# An antibody Fv against a Prevotella pyrophosphokinase

The starting design was an antibody Fv set against a mostly helical patch of Prevotella 2-amino-4-hydroxy-6-hydroxymethyldihydropteridine pyrophosphokinase. All structures and binding effects described here were computed, not measured in a laboratory.

Target sequence: MATLKQNASEQPKTNHPKTQQRMNKVIVAIGSNYDSRPRIEAAKKSLQRLIHNAGFTPEKETAPIGVSLPCANYTNLLAYGYTDISIDSLREHLKDIEKACGDKREERRKGKVAMDLDILLYGSSHHHDADWQRDYIKEMIHSIHHFLQDVNNIKQQ

Starting design: VH: EVQLVESGGGLVQPGGSLRLSCAASGFTFSKHKMNWVRQAPGKGLEWVANINQRLGIPYYVDSVRGRFTISRDNAKNSLYLQMNSLRAEDTAVYYCARNMLSSGGYVIWALDYWGQGTLVTVSS VL: DIQMTQSPSTLSASVGDRVTITCRASQSVDDDLAWYQQKPRKAPKLLIYKASTLHSGVPSRFSGSGSGTEFTLTISSLQPDDFATYYCQQEDDAVWTFGGGTKVEIK

The two are predicted to dock like this:
Amino acid sequence: MATLKQNASEQPKTNHPKTQQRMNKVIVAIGSNYDSRPRIEAAKKSLQRLIHNAGFTPEKETAPIGVSLPCANYTNLLAYGYTDISIDSLREHLKDIEKACGDKREERRKGKVAMDLDILLYGSSHHHDADWQRDYIKEMIHSIHHFLQDVNNIKQQ
Amino acid sequence: EVQLVESGGGLVQPGGSLRLSCAASGFTFSKHKMNWVRQAPGKGLEWVANINQRLGIPYYVDSVRGRFTISRDNAKNSLYLQMNSLRAEDTAVYYCARNMLSSGGYVIWALDYWGQGTLVTVSS
Amino acid sequence: DIQMTQSPSTLSASVGDRVTITCRASQSVDDDLAWYQQKPRKAPKLLIYKASTLHSGVPSRFSGSGSGTEFTLTISSLQPDDFATYYCQQEDDAVWTFGGGTKVEIK
Repeated sequence: MATLKQNASEQPKTNHPKTQQRMNKVIVAIGSNYDSRPRIEAAKKSLQRLIHNAGFTPEKETAPIGVSLPCANYTNLLAYGYTDISIDSLREHLKDIEKACGDKREERRKGKVAMDLDILLYGSSHHHDADWQRDYIKEMIHSIHHFLQDVNNIKQQ
Repeated sequence: EVQLVESGGGLVQPGGSLRLSCAASGFTFSKHKMNWVRQAPGKGLEWVANINQRLGIPYYVDSVRGRFTISRDNAKNSLYLQMNSLRAEDTAVYYCARNMLSSGGYVIWALDYWGQGTLVTVSS
Repeated sequence: DIQMTQSPSTLSASVGDRVTITCRASQSVDDDLAWYQQKPRKAPKLLIYKASTLHSGVPSRFSGSGSGTEFTLTISSLQPDDFATYYCQQEDDAVWTFGGGTKVEIK
């Protein structure tokens, strides 16, 4: 039985560039279903300081998945840009942002998600594969196709 | 050589304020979470606050929340603790300490270097 | 809210003795536990992190073990330099807790 630990540390090796600061493309999914406006604004401010050249998609509301207890709709968007830190360091920073936005494990068990930040893309590695299959994710990803094409055309300048 | 040097301690009356400083050298300050830990005379260690390396997101022990403010200035390699509404139970030696980093550059939950401490005495 | 119980609070031992100090958490902390040594009027020094990993420069007579809720620090052969107070420390969801300390007195 495979343990629950992450497989982000198993990222493929890249060529060693001459510069010390290699920037990786990142896409971070942002979600909140509880008092979401001020929480999303705070998260965006922190993400702008964390992600270089940060961009954000328009917000989109979705129904809660699973239709369990009384959950408000989610407000969702993507943050996209570049990072100079490892994926594990990025996850650590994202967890700090979630908690600063009022996210609490106990409240999540009750269906209240104050802030959820998930890495969808780091460099060339996709993460949270199930999320990539969701219609609203596909729609938001399509809205930033120019950013994704830059990955395939790294030399366009 | 890693160095952390605290300053700003002293004698203050209840309800007063003090600002502690910690000057860091010998390492890349902006890559480490930073902490304040205190020790009341003859007592054990108590963690007080920490602060995120890039974003400056703070955490506090409940007994100081709303009264203390941790901050950092990465350009000056400095950590600060603004202490307001001080109480007798805040009397302690206050240590500056850094979180250890893994070889991959992310935080390990252990404090690998500590300053020598600065004494804060809150007394009438 | 995690409580850390450290035992014994004080122990006396002779040079060369094997010393064991116990730290118990009220909930599982996996292996997120560190051990520190503090001498009088000095700052603590990190000995062990992640329950069992020896910090650089720490003598090999120190070792840590355990996971979940019960952890031990062992000094295989006590030396005069090991007279100190020892603290365990855990982190869970950004909350940091130290044990009450164990003072090791050398006879």

Numbering runs sequentially along each chain. CDR-H2 made most of the contacts, with heavy L55 and I57 lying against the target's helices. Heavy K33 and R54 paired with acidic target residues, CDR-H3 touched target D88 and E92, and light D93 paired with target K99. Each mutant was made from, and compared with, the best design so far: the incumbent.

## 1. Heavy I57T

Heavy I57 rested against target D96, I97 and A100. According to the prediction, the I57T mutant bound far worse than the incumbent. No reliable pose emerged. Threonine is smaller and more polar, so it probably covered this partly hydrophobic surface poorly.

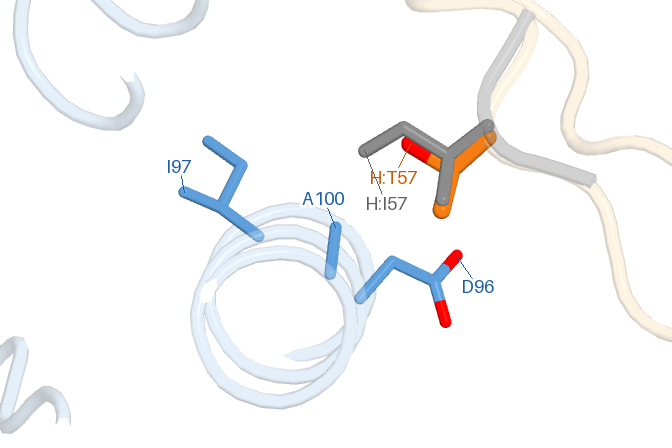
Heavy I57T overlaid on the earlier pose near target D96, I97 and A100, with the old side chain gray, the new one orange and target residues blue. Each close-up shows one of several predicted models, with close polar atoms joined by dashes; the text counts only contacts that most of the models share.

## 2. Heavy Y59R

Heavy Y59 hydrogen-bonded to target D96 and leaned on K99. Y59R was predicted to bind more strongly and became the incumbent. Arginine kept the K99 contact without the hydrogen bond, while the pose shifted and light D93 reached the backbone of target R105. The benefit may have come from that repositioning.

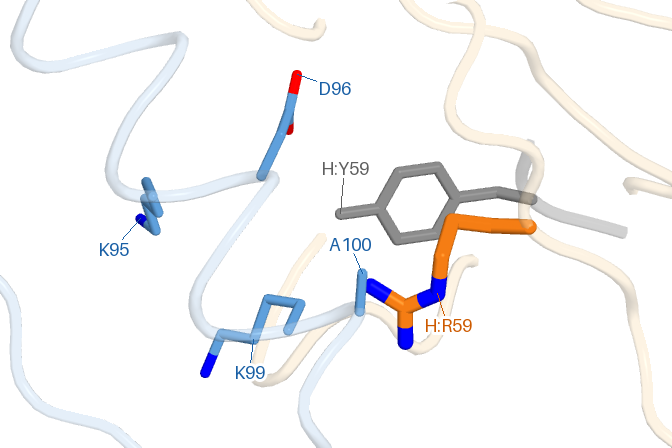
Heavy Y59R with target K95, D96, K99 and A100.

## 3. Heavy K33R

Heavy K33 formed salt bridges with target E92 and D96. It seemed that K33R left predicted affinity higher, and it was carried forward. Both bridges survived. The pose moved, bringing heavy Y106 onto target S89 and costing CDR-H2 some packing on target H93 and L50. Arginine's broad guanidinium group may span two carboxylates better than lysine's amine.

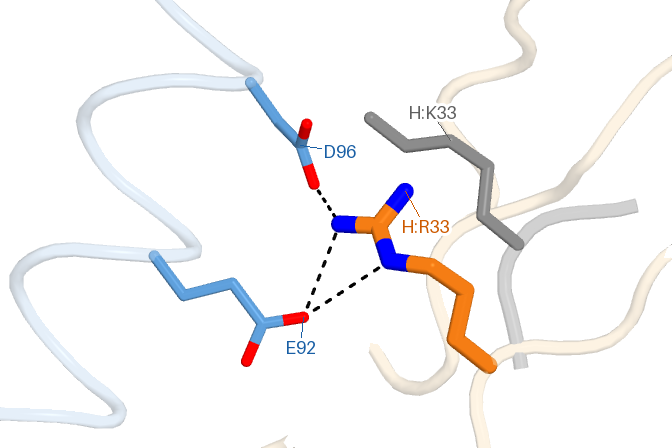
Heavy K33R with target E92 and D96.

## 4. Heavy R33N

Heavy R33 now bridged target E92 and D96. R33N probably impaired binding severely, going by the prediction. The complex could not be placed with confidence. Short, neutral asparagine presumably lacked both the reach and the charge for this acidic pair.

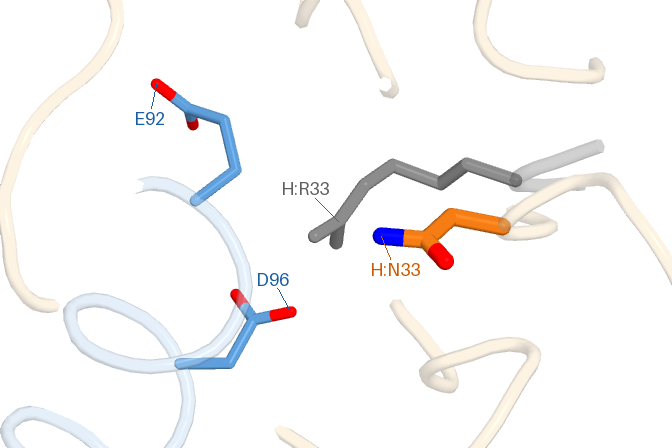
Heavy R33N with target E92 and D96.

## 5. Heavy Q53N

In the incumbent, heavy Q53 hydrogen-bonded to target E92. The prediction had Q53N binding worse. Asparagine only grazed target H93, heavy R33 lost its bridge to E92, and heavy Y106 left target S89. The shorter amide apparently gave up one polar partner without finding another.

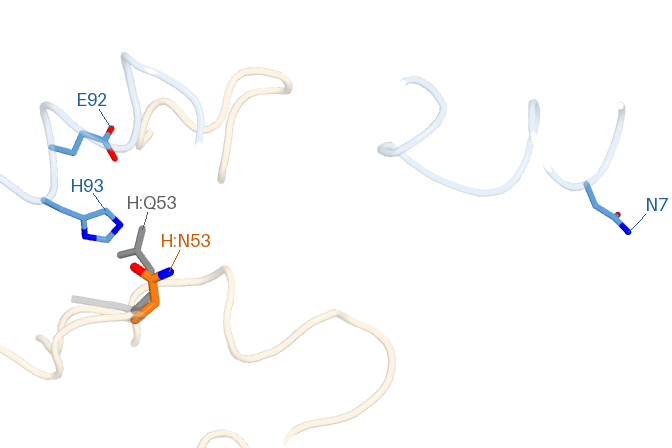
Heavy Q53N with target N7, E92 and H93.

## 6. Heavy N52Q

Heavy N52 hydrogen-bonded to target D96. On evaluation, N52Q was predicted to bind much more weakly than the incumbent. Yet glutamine bonded to both target H93 and D96, and heavy V107 gained a backbone hydrogen bond with target E92. These contacts did not explain the loss, though the longer side chain may have been strained.

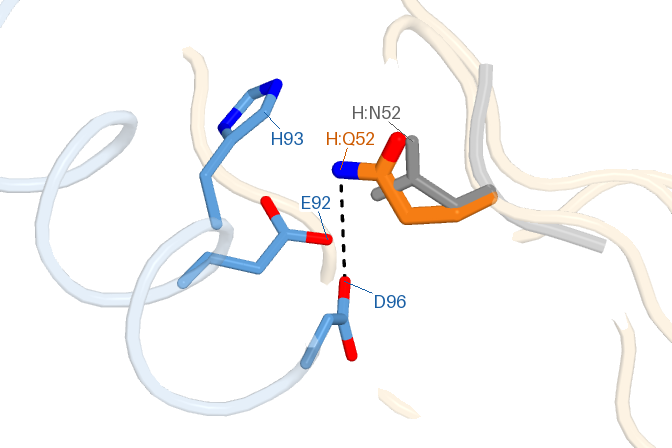
Heavy N52Q with target E92, H93 and D96.

## 7. Heavy R54F

Heavy R54 made a salt bridge with D84, in a target loop. R54F appeared to leave computed affinity far lower. The pose was uncertain. Phenylalanine offers a carboxylate neither charge nor hydrogen bonds, which likely accounted for the drop.

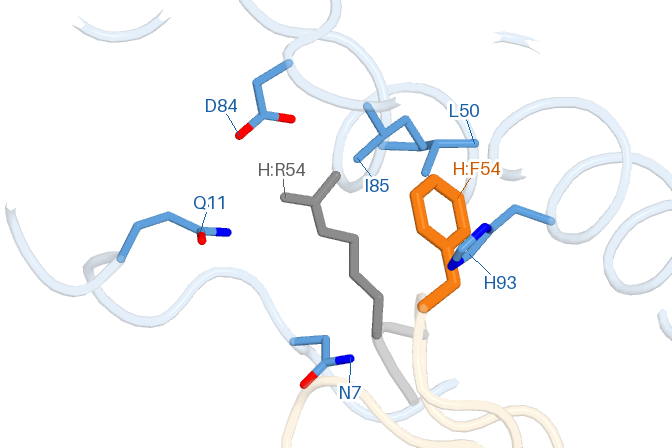
Heavy R54F overlaid on the earlier pose, with target L50, D84, I85 and H93 among the residues shown.

## 8. Heavy L55Y

Heavy L55 nestled against target R49, H93 and I97, with a backbone hydrogen bond to R49. L55Y was expected to impair binding greatly. It gave no dependable pose, perhaps because a rigid phenol ring could not fit where leucine sat between the helices.

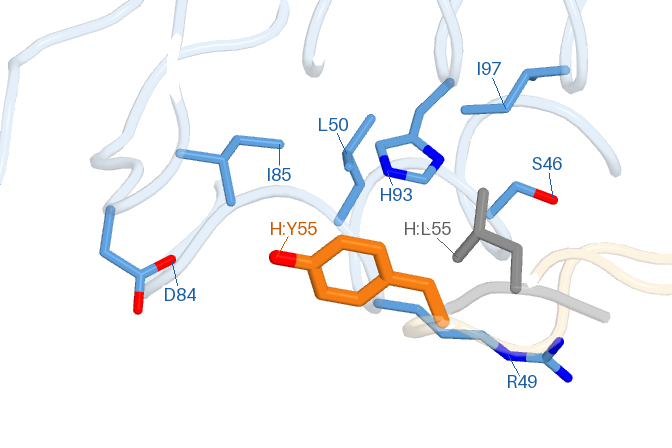
Heavy L55Y with nearby target residues, including R49, L50, H93 and I97.

## 9. Light E91M

Light E91, in CDR-L3, had no lasting contact with the target. According to the prediction, E91M bound about as well as the incumbent, which stayed in place. Methionine made no consistent contact either, so the lost charge probably mattered little to the interface.

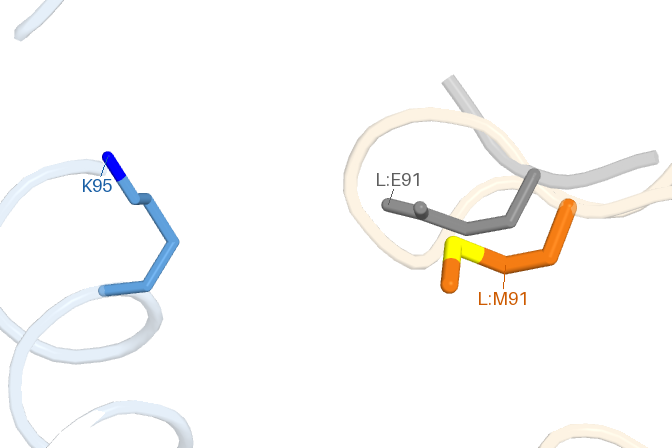
Light E91M with target K95.

## 10. Heavy L55W

This replacement returned to the leucine lying against target R49, H93 and I97. The L55W mutant was computed to bind far more weakly than the incumbent. Again no convincing pose formed. Together with tyrosine, this suggested a site too tight for large aromatics.

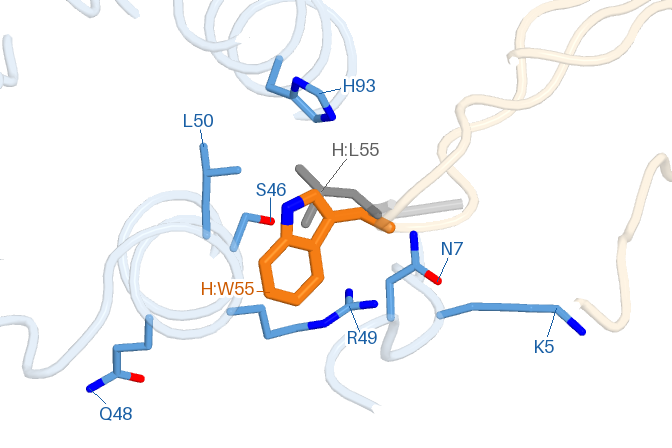
Heavy L55W overlaid on the earlier pose, with target S46, R49, L50 and H93 among the residues shown.

## 11. Heavy N52H

Histidine replaced the asparagine that hydrogen-bonded to target D96. N52H seemed to leave predicted affinity much lower. Its placement was unresolved. Both glutamine and histidine can donate hydrogen bonds, so asparagine's compact size and geometry were probably what counted.

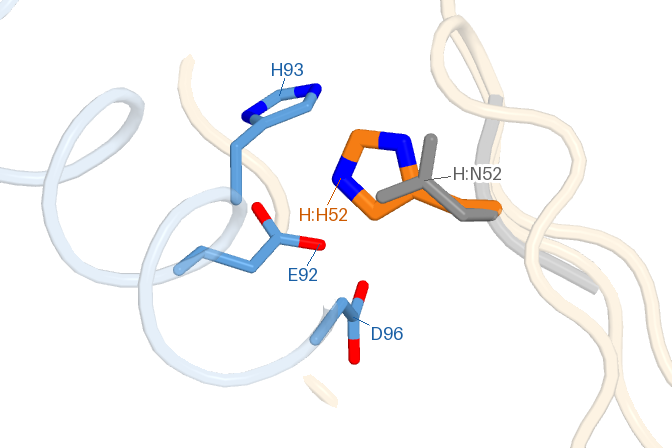
Heavy N52H overlaid on the earlier pose near target E92, H93 and D96.

## 12. Heavy Q53S

Heavy Q53 still held its hydrogen bond to target E92. Q53S probably improved binding greatly, by the prediction, and became the incumbent.

Serine hydrogen-bonded to target H93 instead. In the shifted pose, heavy N52 settled against target H93 and D96, and the heavy R54 backbone bonded to H93, while heavy Y106 left target D88 and S89. Asparagine had also shortened this side chain, so serine's advantage likely lay in a well-placed hydroxyl small enough to let the loop approach.

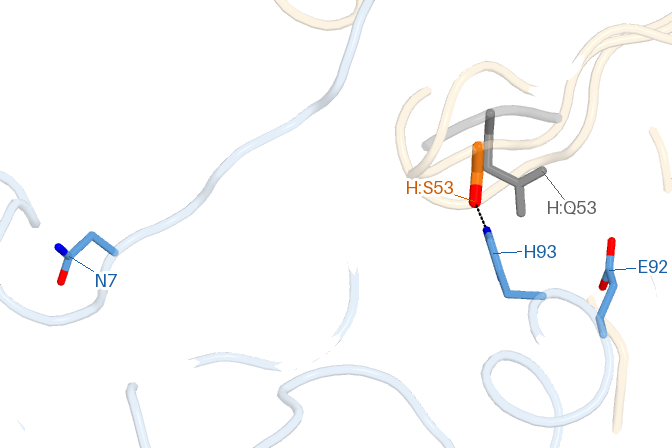
Heavy Q53S with target N7, E92 and H93.

## 13. Heavy R59Y

By now heavy R59 hydrogen-bonded to the backbone of target D96 and lay against K99. The R59Y reversion was predicted to bind worse than the incumbent.

Tyrosine contacted both residues, and light D93 gained a salt bridge with target R105. However, the shifted pose pulled heavy N52 off target H93, and heavy S102 off target D88 and E92. Arginine was thus favored in both backgrounds, possibly for how it seated the rest of the Fv.

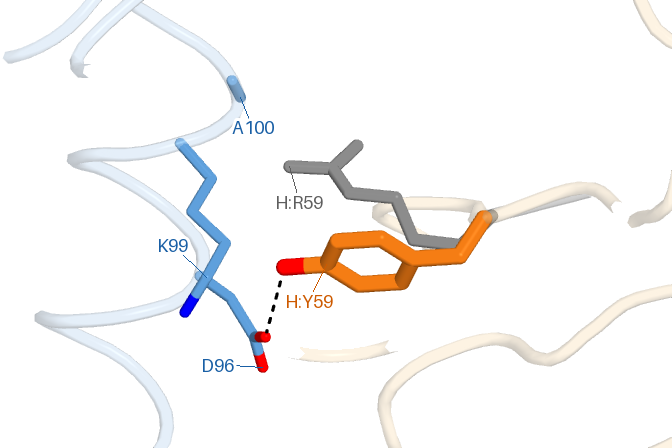
Heavy R59Y with target D96, K99 and A100.

## 14. Heavy G105L

Heavy G105, in CDR-H3, made a backbone hydrogen bond with target D88. Once evaluated, G105L was expected to bind far more weakly than the incumbent.

Leucine merely brushed target R91. The pose moved, and although the heavy G104 backbone bonded to R91, packing was lost between heavy I57, S102 and W109 and target I97, D88 and E92, respectively. Glycine probably allowed a close approach or backbone conformation that leucine could not.

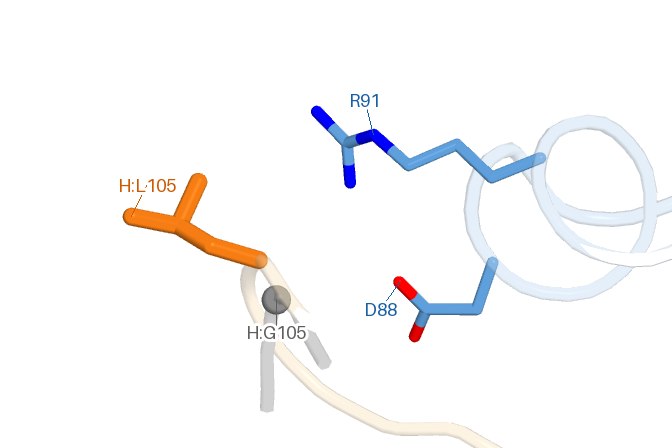
Heavy G105L with target D88 and R91.

## The final design and what the target wants

The best design carried heavy K33R + Q53S + Y59R. It had a confidently modelled interface and was predicted to bind far better than the start.

Final design: VH: EVQLVESGGGLVQPGGSLRLSCAASGFTFSKHRMNWVRQAPGKGLEWVANINSRLGIPRYVDSVRGRFTISRDNAKNSLYLQMNSLRAEDTAVYYCARNMLSSGGYVIWALDYWGQGTLVTVSS VL: DIQMTQSPSTLSASVGDRVTITCRASQSVDDDLAWYQQKPRKAPKLLIYKASTLHSGVPSRFSGSGSGTEFTLTISSLQPDDFATYYCQQEDDAVWTFGGGTKVEIK

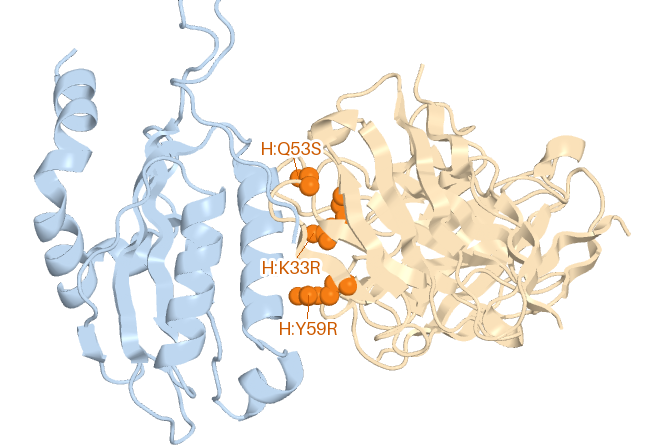
The final complex, with the target pale blue, the binder pale orange and the changed side chains as orange spheres.

The predictions favored long, positive side chains facing the target's acids: arginine at heavy 33 for E92 and D96, and at heavy 54 for D84. Arginine also beat tyrosine at heavy 59, beside target D96 and K99. Near target H93 and D96, they favored compact polar residues, namely asparagine at heavy 52 and serine at heavy 53. Aliphatic heavy L55 and I57 suited the surface around target I97, and glycine at heavy 105 suited the approach to target D88. Light D92 and D93 paired with target R105 and K99, though neither was varied.

The modelled penalties argued against neutralizing heavy 33 or 54, enlarging heavy 52 or 105, or using asparagine at heavy 53, large aromatics at heavy 55 or threonine at heavy 57. Extra hydrogen bonds alone did not guarantee stronger predicted binding.